# A nanobody against a HicB family antitoxin

The starting design is a 123-residue nanobody that sets all three CDR loops against a type II toxin-antitoxin system HicB family antitoxin from Actinomycetota. The structures and changes in binding described here are predictions, not measurements.

Target sequence: MKDYLVIYEQAEDGGWGAHSPDVEGVYALGRTREEVEARMVEALSAHLDHLRERGEPVPEPHTEAGRVAA

Starting design: QLQLQESGPGLVKPSETLSLTCTVSGGSDPGFLQHWGWIRQPPGKGLEWIGHIDFLGHADYNPSLENRVTISVDTSKNQFSLKLSSVTAADTAVYYCARVDLYGGSRDLFDYRGQGTLVTVSS

Modelled complex:
């Protein structure tokens, strides 16, 4: 099983969005952080399965995140 | 080229259900990995978000409408739909279907939308 970095962003209305820098075109929306996390897991799995079913290349994870104190 | 087209009755009686379909064409896989939404504009007023749905069937609705609204997706037909129950004259509006765009951190509900269809609620 490969791990993909997921970025979570909170909108001004308090809702959440999620995407992965390594997997183009996959995103999830939700009203809470927990909801968007669950939806993103499903969306990533469905997209990767779709690529495999079509015989298309599956992107490899290659991004890491960090934090720098300012 | 992505295209969205609304269809459905333009006249609905009070207390009945407004039902619209959006047909998506022009992409190689237009229903996959996309979020679709409905917005409306009552006469002389601004745009009002109704709700959106993802390709897996997860929907989020405007809280003011959520007890009366259902959005569905049928990926086999490249269509998604709106049902709004128990309509009144206040539901008269131009209804648009749209693609929701999240790329770049924006939660804009429409980066592509149809031409719109007027639905009048009248006895």
């Amino acid at each position: 099983m490969k791990d993909y970095l997921v970025i979570y962003e909170q909108a001004e209305d308090g809702g959440w969005g999620a995407h992965s820098p390594d997997v183009e075109g996959v995103y999830a929306l939700g009203r809470t952080r927990e909801e968007v996390e669950a939806r993103m897991v499903e969306a990533l799995s469905a997209h990767l399965d779709h690529l495999r079913e079509r015989g298309e290349p599956v992107p490899e994870p290659h991004t890491e995140a960090g934090r720098v104190a300012a | 080229q992505l295209q969205l087209q609304e269809s459905g009755p333009g006249l609905v009686k009070p207390s009945e259900t407004l039902s619209l379909t959006c047909t998506v064409s022009g992409g190689s896989d237009p229903g996959f990995l996309q979020h679709w939404g409905w917005i409306r504009q009552p006469p002389g007023k601004g745009l009002e978000w109704i709700g959106h749905i993802d390709f897996l069937g997860h929907a989020d609705y405007n809280p003011s409408l959520e007890n009366r609204v259902t959005i569905s997706v049928d990926t086999s037909k490249n269509q998604f739909s709106l049902k709004l129950s128990s309509v009144t004259a206040a539901d008269t509006a131009v209804y648009y279907c749209a693609r929701v765009d999240l790329y770049g951190g924006s939660r804009d509900l429409f980066d592509y939308r149809g031409q719109g269809t007027l639905v009048t609620v009248s006895s």

Numbering is sequential along each chain, not by an antibody scheme, and residues belong to the binder unless assigned to the target.

In CDR1, F32 and L33 lie against the target helix bearing H47 and H50, while H35 meets a target strand at Y27 and L29. CDR2 follows the same helix, with F55 on target A43 and A46 and D60 paired with target R39. From CDR3, the V100 backbone hydrogen-bonds to target Y27, and R107 forms a salt bridge with target D13.

## The helix around target H47 and H50

The first mutant combines L33F, G104I and G105F. L33 rests on target G25, V26 and H47, G104 has no lasting contact, and G105 grazes target E9. One would expect this mutant to bind more tightly than the start, and it becomes the working design. F33 lies against target H47 and H50, while neither new CDR3 residue finds a steady partner and the salt bridge from D29 to target R54 is lost. An aromatic ring may suit the histidines, though its share of the gain is not isolated.

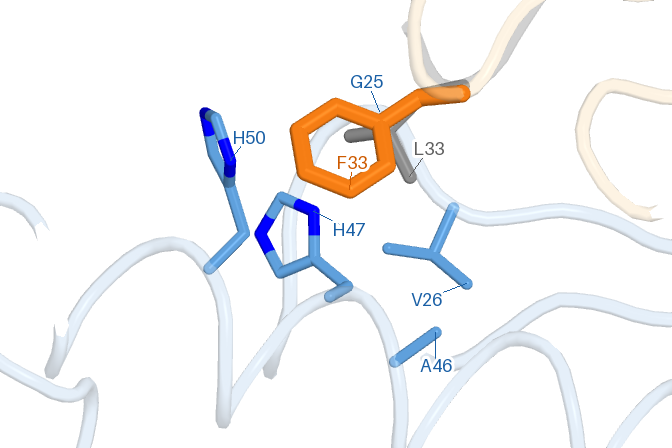
L33F beside target G25, V26, A46, H47 and H50, with the old side chain gray, the new one orange and target residues blue. Only one of the repeated predictions is pictured each time, with dashes for its possible hydrogen bonds; a bond that most other predictions lack is treated as absent in the text.

Next come D29L, F55R and Y103K. D29 hydrogen-bonds to target H50, F55 covers target A43 and A46, and Y103 has no steady partner. Predicted recognition is far poorer, and the working design stands. The mutant cannot be placed reliably, but losing a hydrogen bond and bringing a charge to a nonpolar patch are both plausible costs.

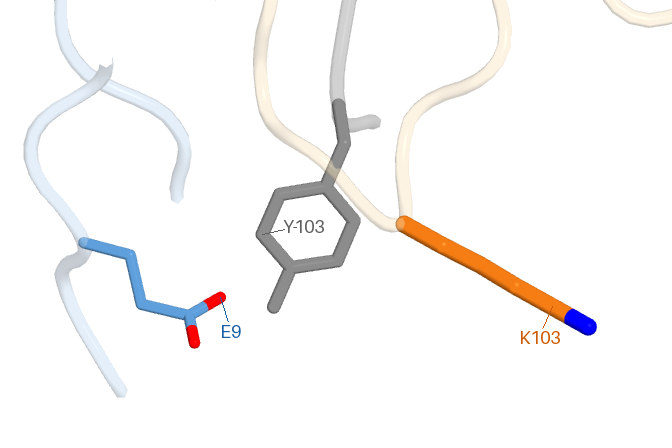
Y103K near target E9, with the mutant laid onto the earlier pose.

F32L and F105R replace one ring that touches target H50 and another without stable contacts. Set against the working design, this mutant is predicted to be a much weaker binder. No dependable binding position emerges. Leucine may substitute poorly for a flat ring against histidine, although the arginine could also be responsible.

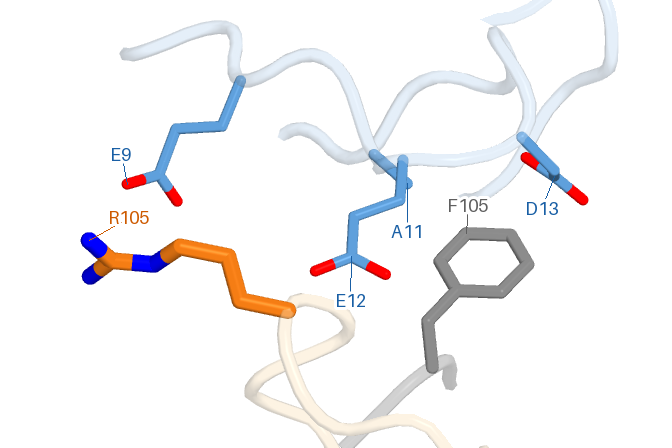
F105R near target E9, A11, E12 and D13, overlaid on the earlier pose.

## The strand at target Y27 and its neighbors

F33G, Q34G, H35N and L102E arrive together. F33 contacts target H47 and H50, and Q34 brushes target Y27. H35 hydrogen-bonds to that tyrosine and lies against it and target L29, while L102 also leans on the tyrosine. The mutant would be expected to bind more tightly, and all four mutations enter the working design.

N35 keeps the packing and hydrogen-bonds to target Y27 in two ways, through its own backbone and from its side chain to the target backbone. E102 stays on the tyrosine, and the glycines touch only lightly. In CDR2, F55 gains target V26 and L56 gains target A43 and A46. A less bulky CDR1 may let the binder settle closer, but no single mutation can take the credit.

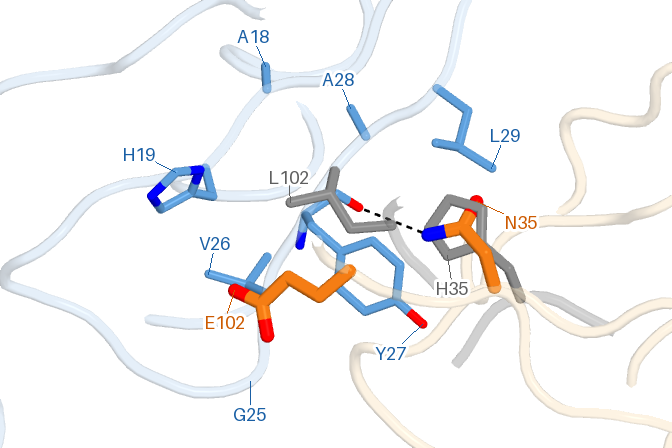
H35N and L102E among target A18, H19 and G25 through L29.

F55N and D101A alter the ring covering target V26, A43 and A46 and an aspartate that skims target Y27. Modelled recognition is much poorer, so neither is kept. A101 still skims the tyrosine, whereas N55 holds no contact. The likely cost is that a small polar amide cannot cover the hydrophobic patch.

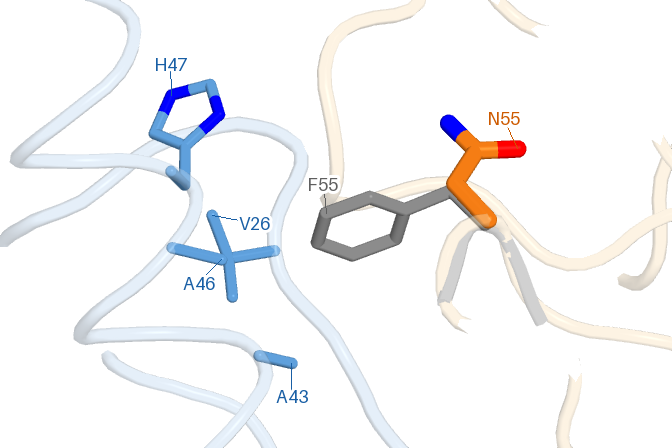
F55N opposite target V26, A43, A46 and H47.

Another mutant carries G33P, G34Q, E102F and I104G. Both glycines lightly touch the stretch around target G25 and Y27, E102 rests on target Y27, and I104 now lies on target A11, W16 and G17. This is computed to be a far weaker binder and is set aside. P33 reaches target V26 and H47, but Q34, F102 and G104 make only glancing contacts. Despite gains elsewhere, F55 and L56 lose their recently added packing, which suggests that the altered loops unseat CDR2.

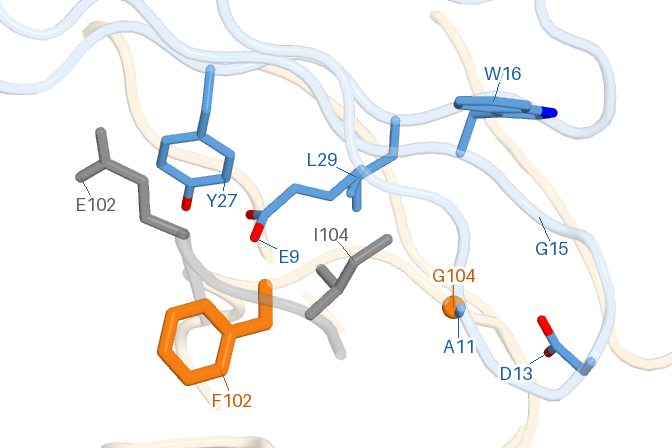
E102F and I104G with target E9, A11, D13, G15, W16, Y27 and L29.

G34L, V100Y, I104T and S106G follow. G34 grazes target G25 and Y27, V100 bonds to target Y27 and touches target L29, I104 occupies the patch at target A11, and S106 is free. One would expect much weaker binding than with the working design. Y100 has no steady contact, T104 retains only target A11, and N35 loses its own backbone's bond to target Y27. Tyrosine may be too large for the valine's place, with L34 possibly adding strain.

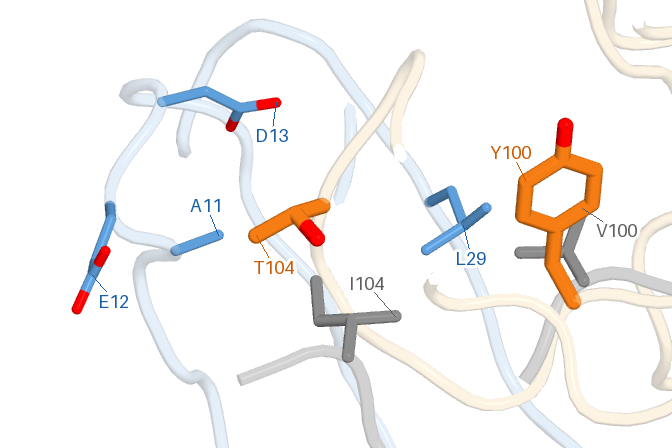
I104T and V100Y with target A11, E12, D13 and L29, the old binder laid onto the new pose.

G34Q and N35F change the glycine beside target G25 and the asparagine bonded to target Y27. Recognition is predicted to be far poorer, with no trustworthy arrangement of the complex. Phenylalanine cannot reproduce the amide's hydrogen bond, and both mutations add bulk where room may be scarce.

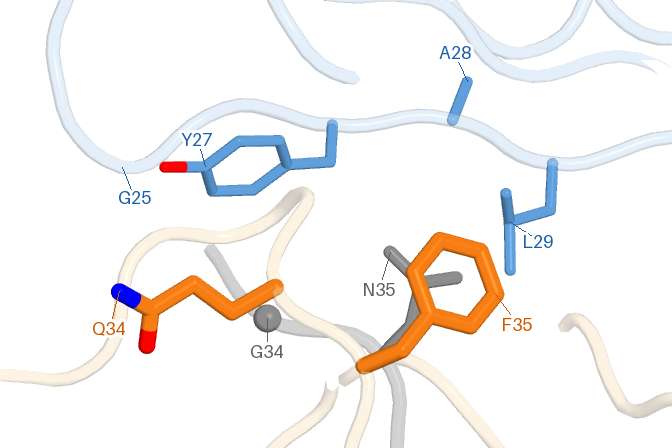
N35F and G34Q beside target G25, Y27, A28 and L29.

## The outer loops and the central strand

S28D, F32S, I104M and F105Y span CDR1 and CDR3. S28 brushes target R54, F32 lies on target H47 and H50, I104 on target A11, W16 and G17, and F105 on target E9. Against the working design, the mutant is a weaker binder in prediction and is not retained. S32 touches only faintly, the other new residues hold no contacts, and D29 loses its bond to target H50. Reduced packing in both loops is a reasonable explanation.

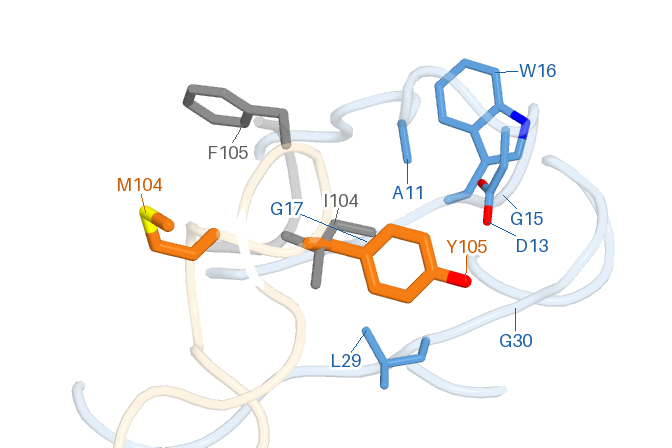
I104M and F105Y near target A11, D13, G15 through G17, L29 and G30.

G33S, N35A and E102A all surround target Y27, which G33 grazes, N35 hydrogen-bonds and E102 leans on. Binding would be expected to weaken greatly. S33 gains a hydrogen bond to target H47, but both alanines scarcely reach the target, and the V100 backbone bond to target Y27 disappears. A new bond to the helix apparently cannot repay a loosened hold on the strand.

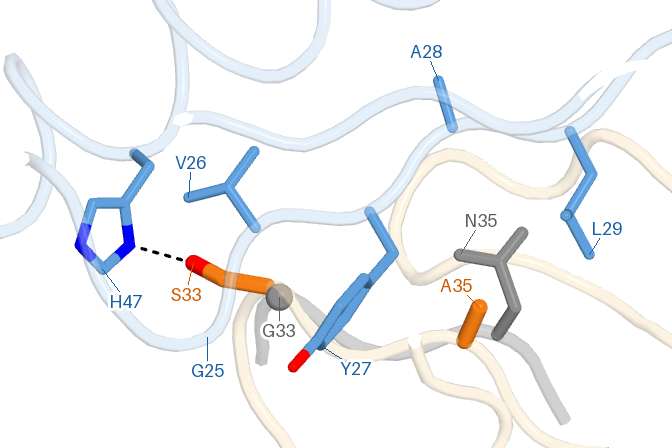
G33S and N35A with target G25 through L29 and H47.

## Target R31 and R39, with the adjoining core

F32L, N35L, D60Q and I104D are also made on the unchanged working design. F32 meets the target's helical histidines, N35 bonds to target Y27, D60 forms salt bridges with target R31 and R39, and I104 covers the patch at target A11. Computed recognition is far poorer. Without a reliable structure the cause stays open, though the mutant lacks both the amide at 35 and the charge at 60.

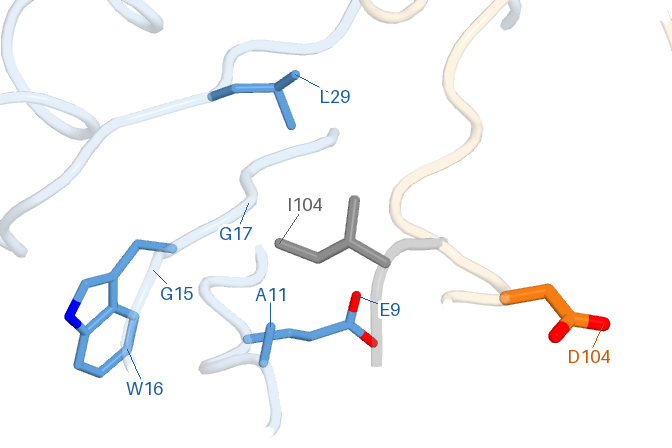
I104D near target E9, A11, G15 through G17 and L29, overlaid on the earlier pose.

G34A and D60E each add one carbon, at the glycine near target G25 and Y27 and at the aspartate between target R31 and R39. The mutant is predicted to be a much weaker binder, and its placement is uncertain. Charge is conserved, so geometry is the likelier problem: position 34 may need glycine's backbone freedom, or the longer acid may fit poorly near target E35.

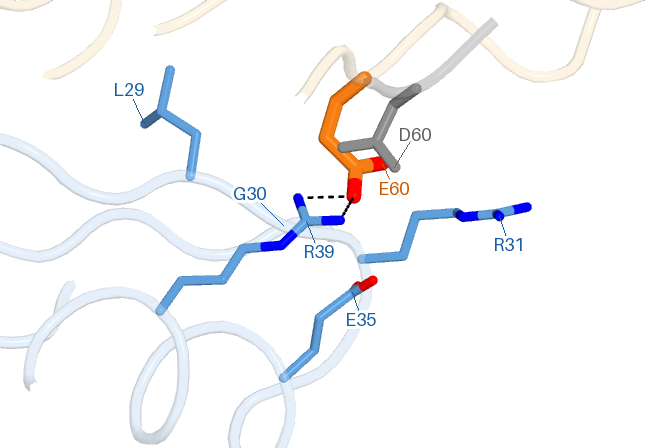
D60E beside target L29, G30, R31, E35 and R39.

N35Q and S106R modify the asparagine on target Y27 and L29 and a serine with no steady partner. One would expect far weaker binding. Q35 keeps its packing and its own backbone's hydrogen bond, but loses the bond to the backbone of target Y27, and F55 leaves target V26. Because R106 finds no partner, the amide's extra length is the more likely cause.

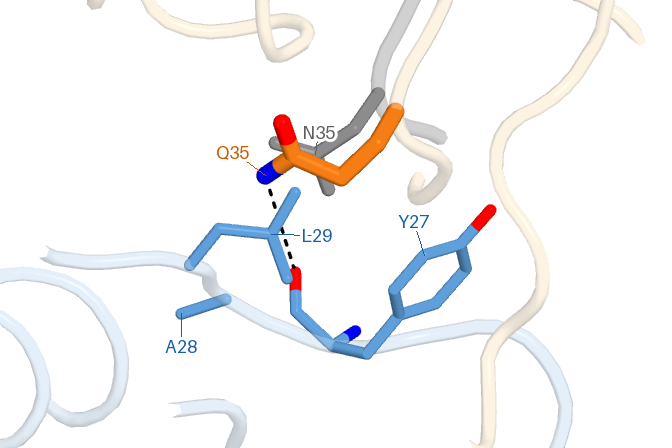
N35Q against target Y27, A28 and L29.

In the mutant with F55I, A59I, R99E and Y103F, the replaced F55 covers target V26, A43 and A46, and Y103 touches target H19. A59 and R99 just reach target R39 and Y27, respectively. Modelled recognition is much poorer, and no convincing complex forms. Isoleucine may not span the ring's patch, and the charge reversal near the target tyrosine may also hurt.

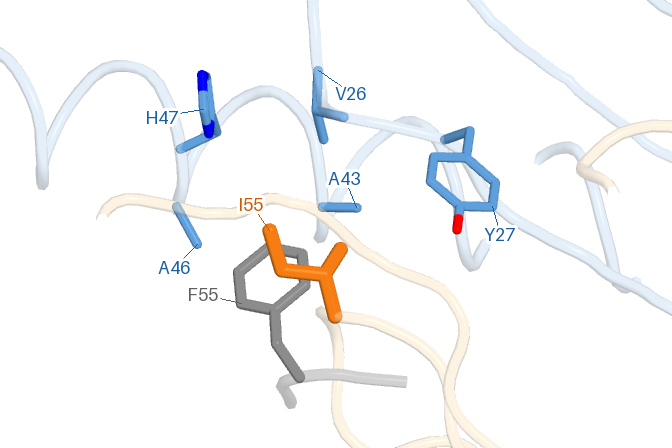
F55I with target V26, Y27, A43, A46 and H47, overlaid on the earlier pose.

## The CDR1 and CDR3 flanks

S28D, F32H, G34V and D60Y affect light contacts from S28 to target R54 and from G34 to target G25 and Y27, along with F32 on the target histidines and D60 on the target arginines. The mutant is computed to be a far weaker binder, leaving the working design in place. Its contacts cannot be assigned, but lost salt bridges and a branched residue at 34 are plausible liabilities.

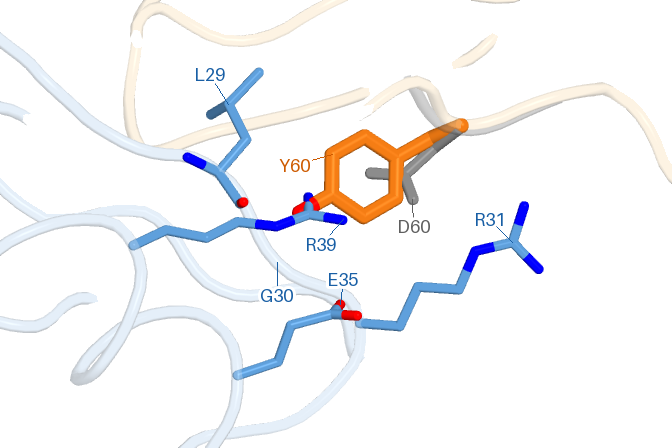
D60Y near target L29, G30, R31, E35 and R39, overlaid on the earlier pose.

G31I and I104G change a glycine without steady contacts and the isoleucine on target A11, W16 and G17. One would expect this mutant to bind more tightly than the working design, and both mutations are kept. Neither new residue holds a contact. Elsewhere, S28 gains a hydrogen bond to target R54, R99 settles on target Y27, and E102 bonds to the backbone of target G25. The loops may have rearranged favorably, since contacts at the mutated sites do not explain the gain.

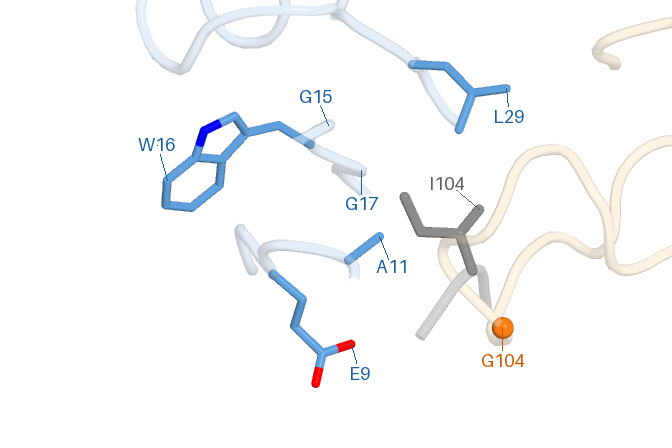
I104G near target E9, A11, G15 through G17 and L29.

## What the target asks of a binder

That mutant is the best design overall and is predicted to bind far better than the start. It carries G31I, L33G, Q34G, H35N, L102E and G105F, with position 104 back at glycine.

Final design: QLQLQESGPGLVKPSETLSLTCTVSGGSDPIFGGNWGWIRQPPGKGLEWIGHIDFLGHADYNPSLENRVTISVDTSKNQFSLKLSSVTAADTAVYYCARVDEYGFSRDLFDYRGQGTLVTVSS

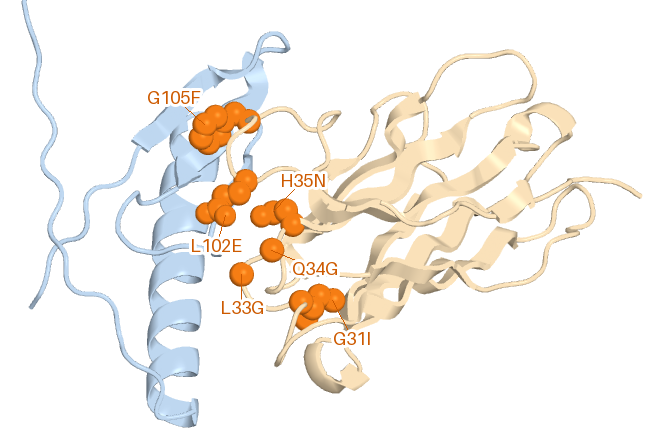
The final complex, with the target pale blue, the binder pale orange and side chains that differ from the start as orange spheres.

The predictions favor a close hold on target Y27 and L29. Asparagine at 35 reaches the target backbone, a compact valine fits at 100, and glycines occupy 33 and 34, with G33 finally pairing backbone to backbone with target Y27. Along the helix they favor phenylalanine at 55 over target V26, A43 and A46, phenylalanine at 32 against target H50, and aspartate at 60 between target R31 and R39. Polar S28 and D29 engage target R54, while packing from position 104 appears dispensable.

The predictions disfavor mutants that add a side chain at 34, replace the short amide at 35, give up phenylalanine at 32 or 55, or lengthen or neutralize the acid at 60. Every mutation is tested in company with others, so these preferences are inferences from recurring patterns.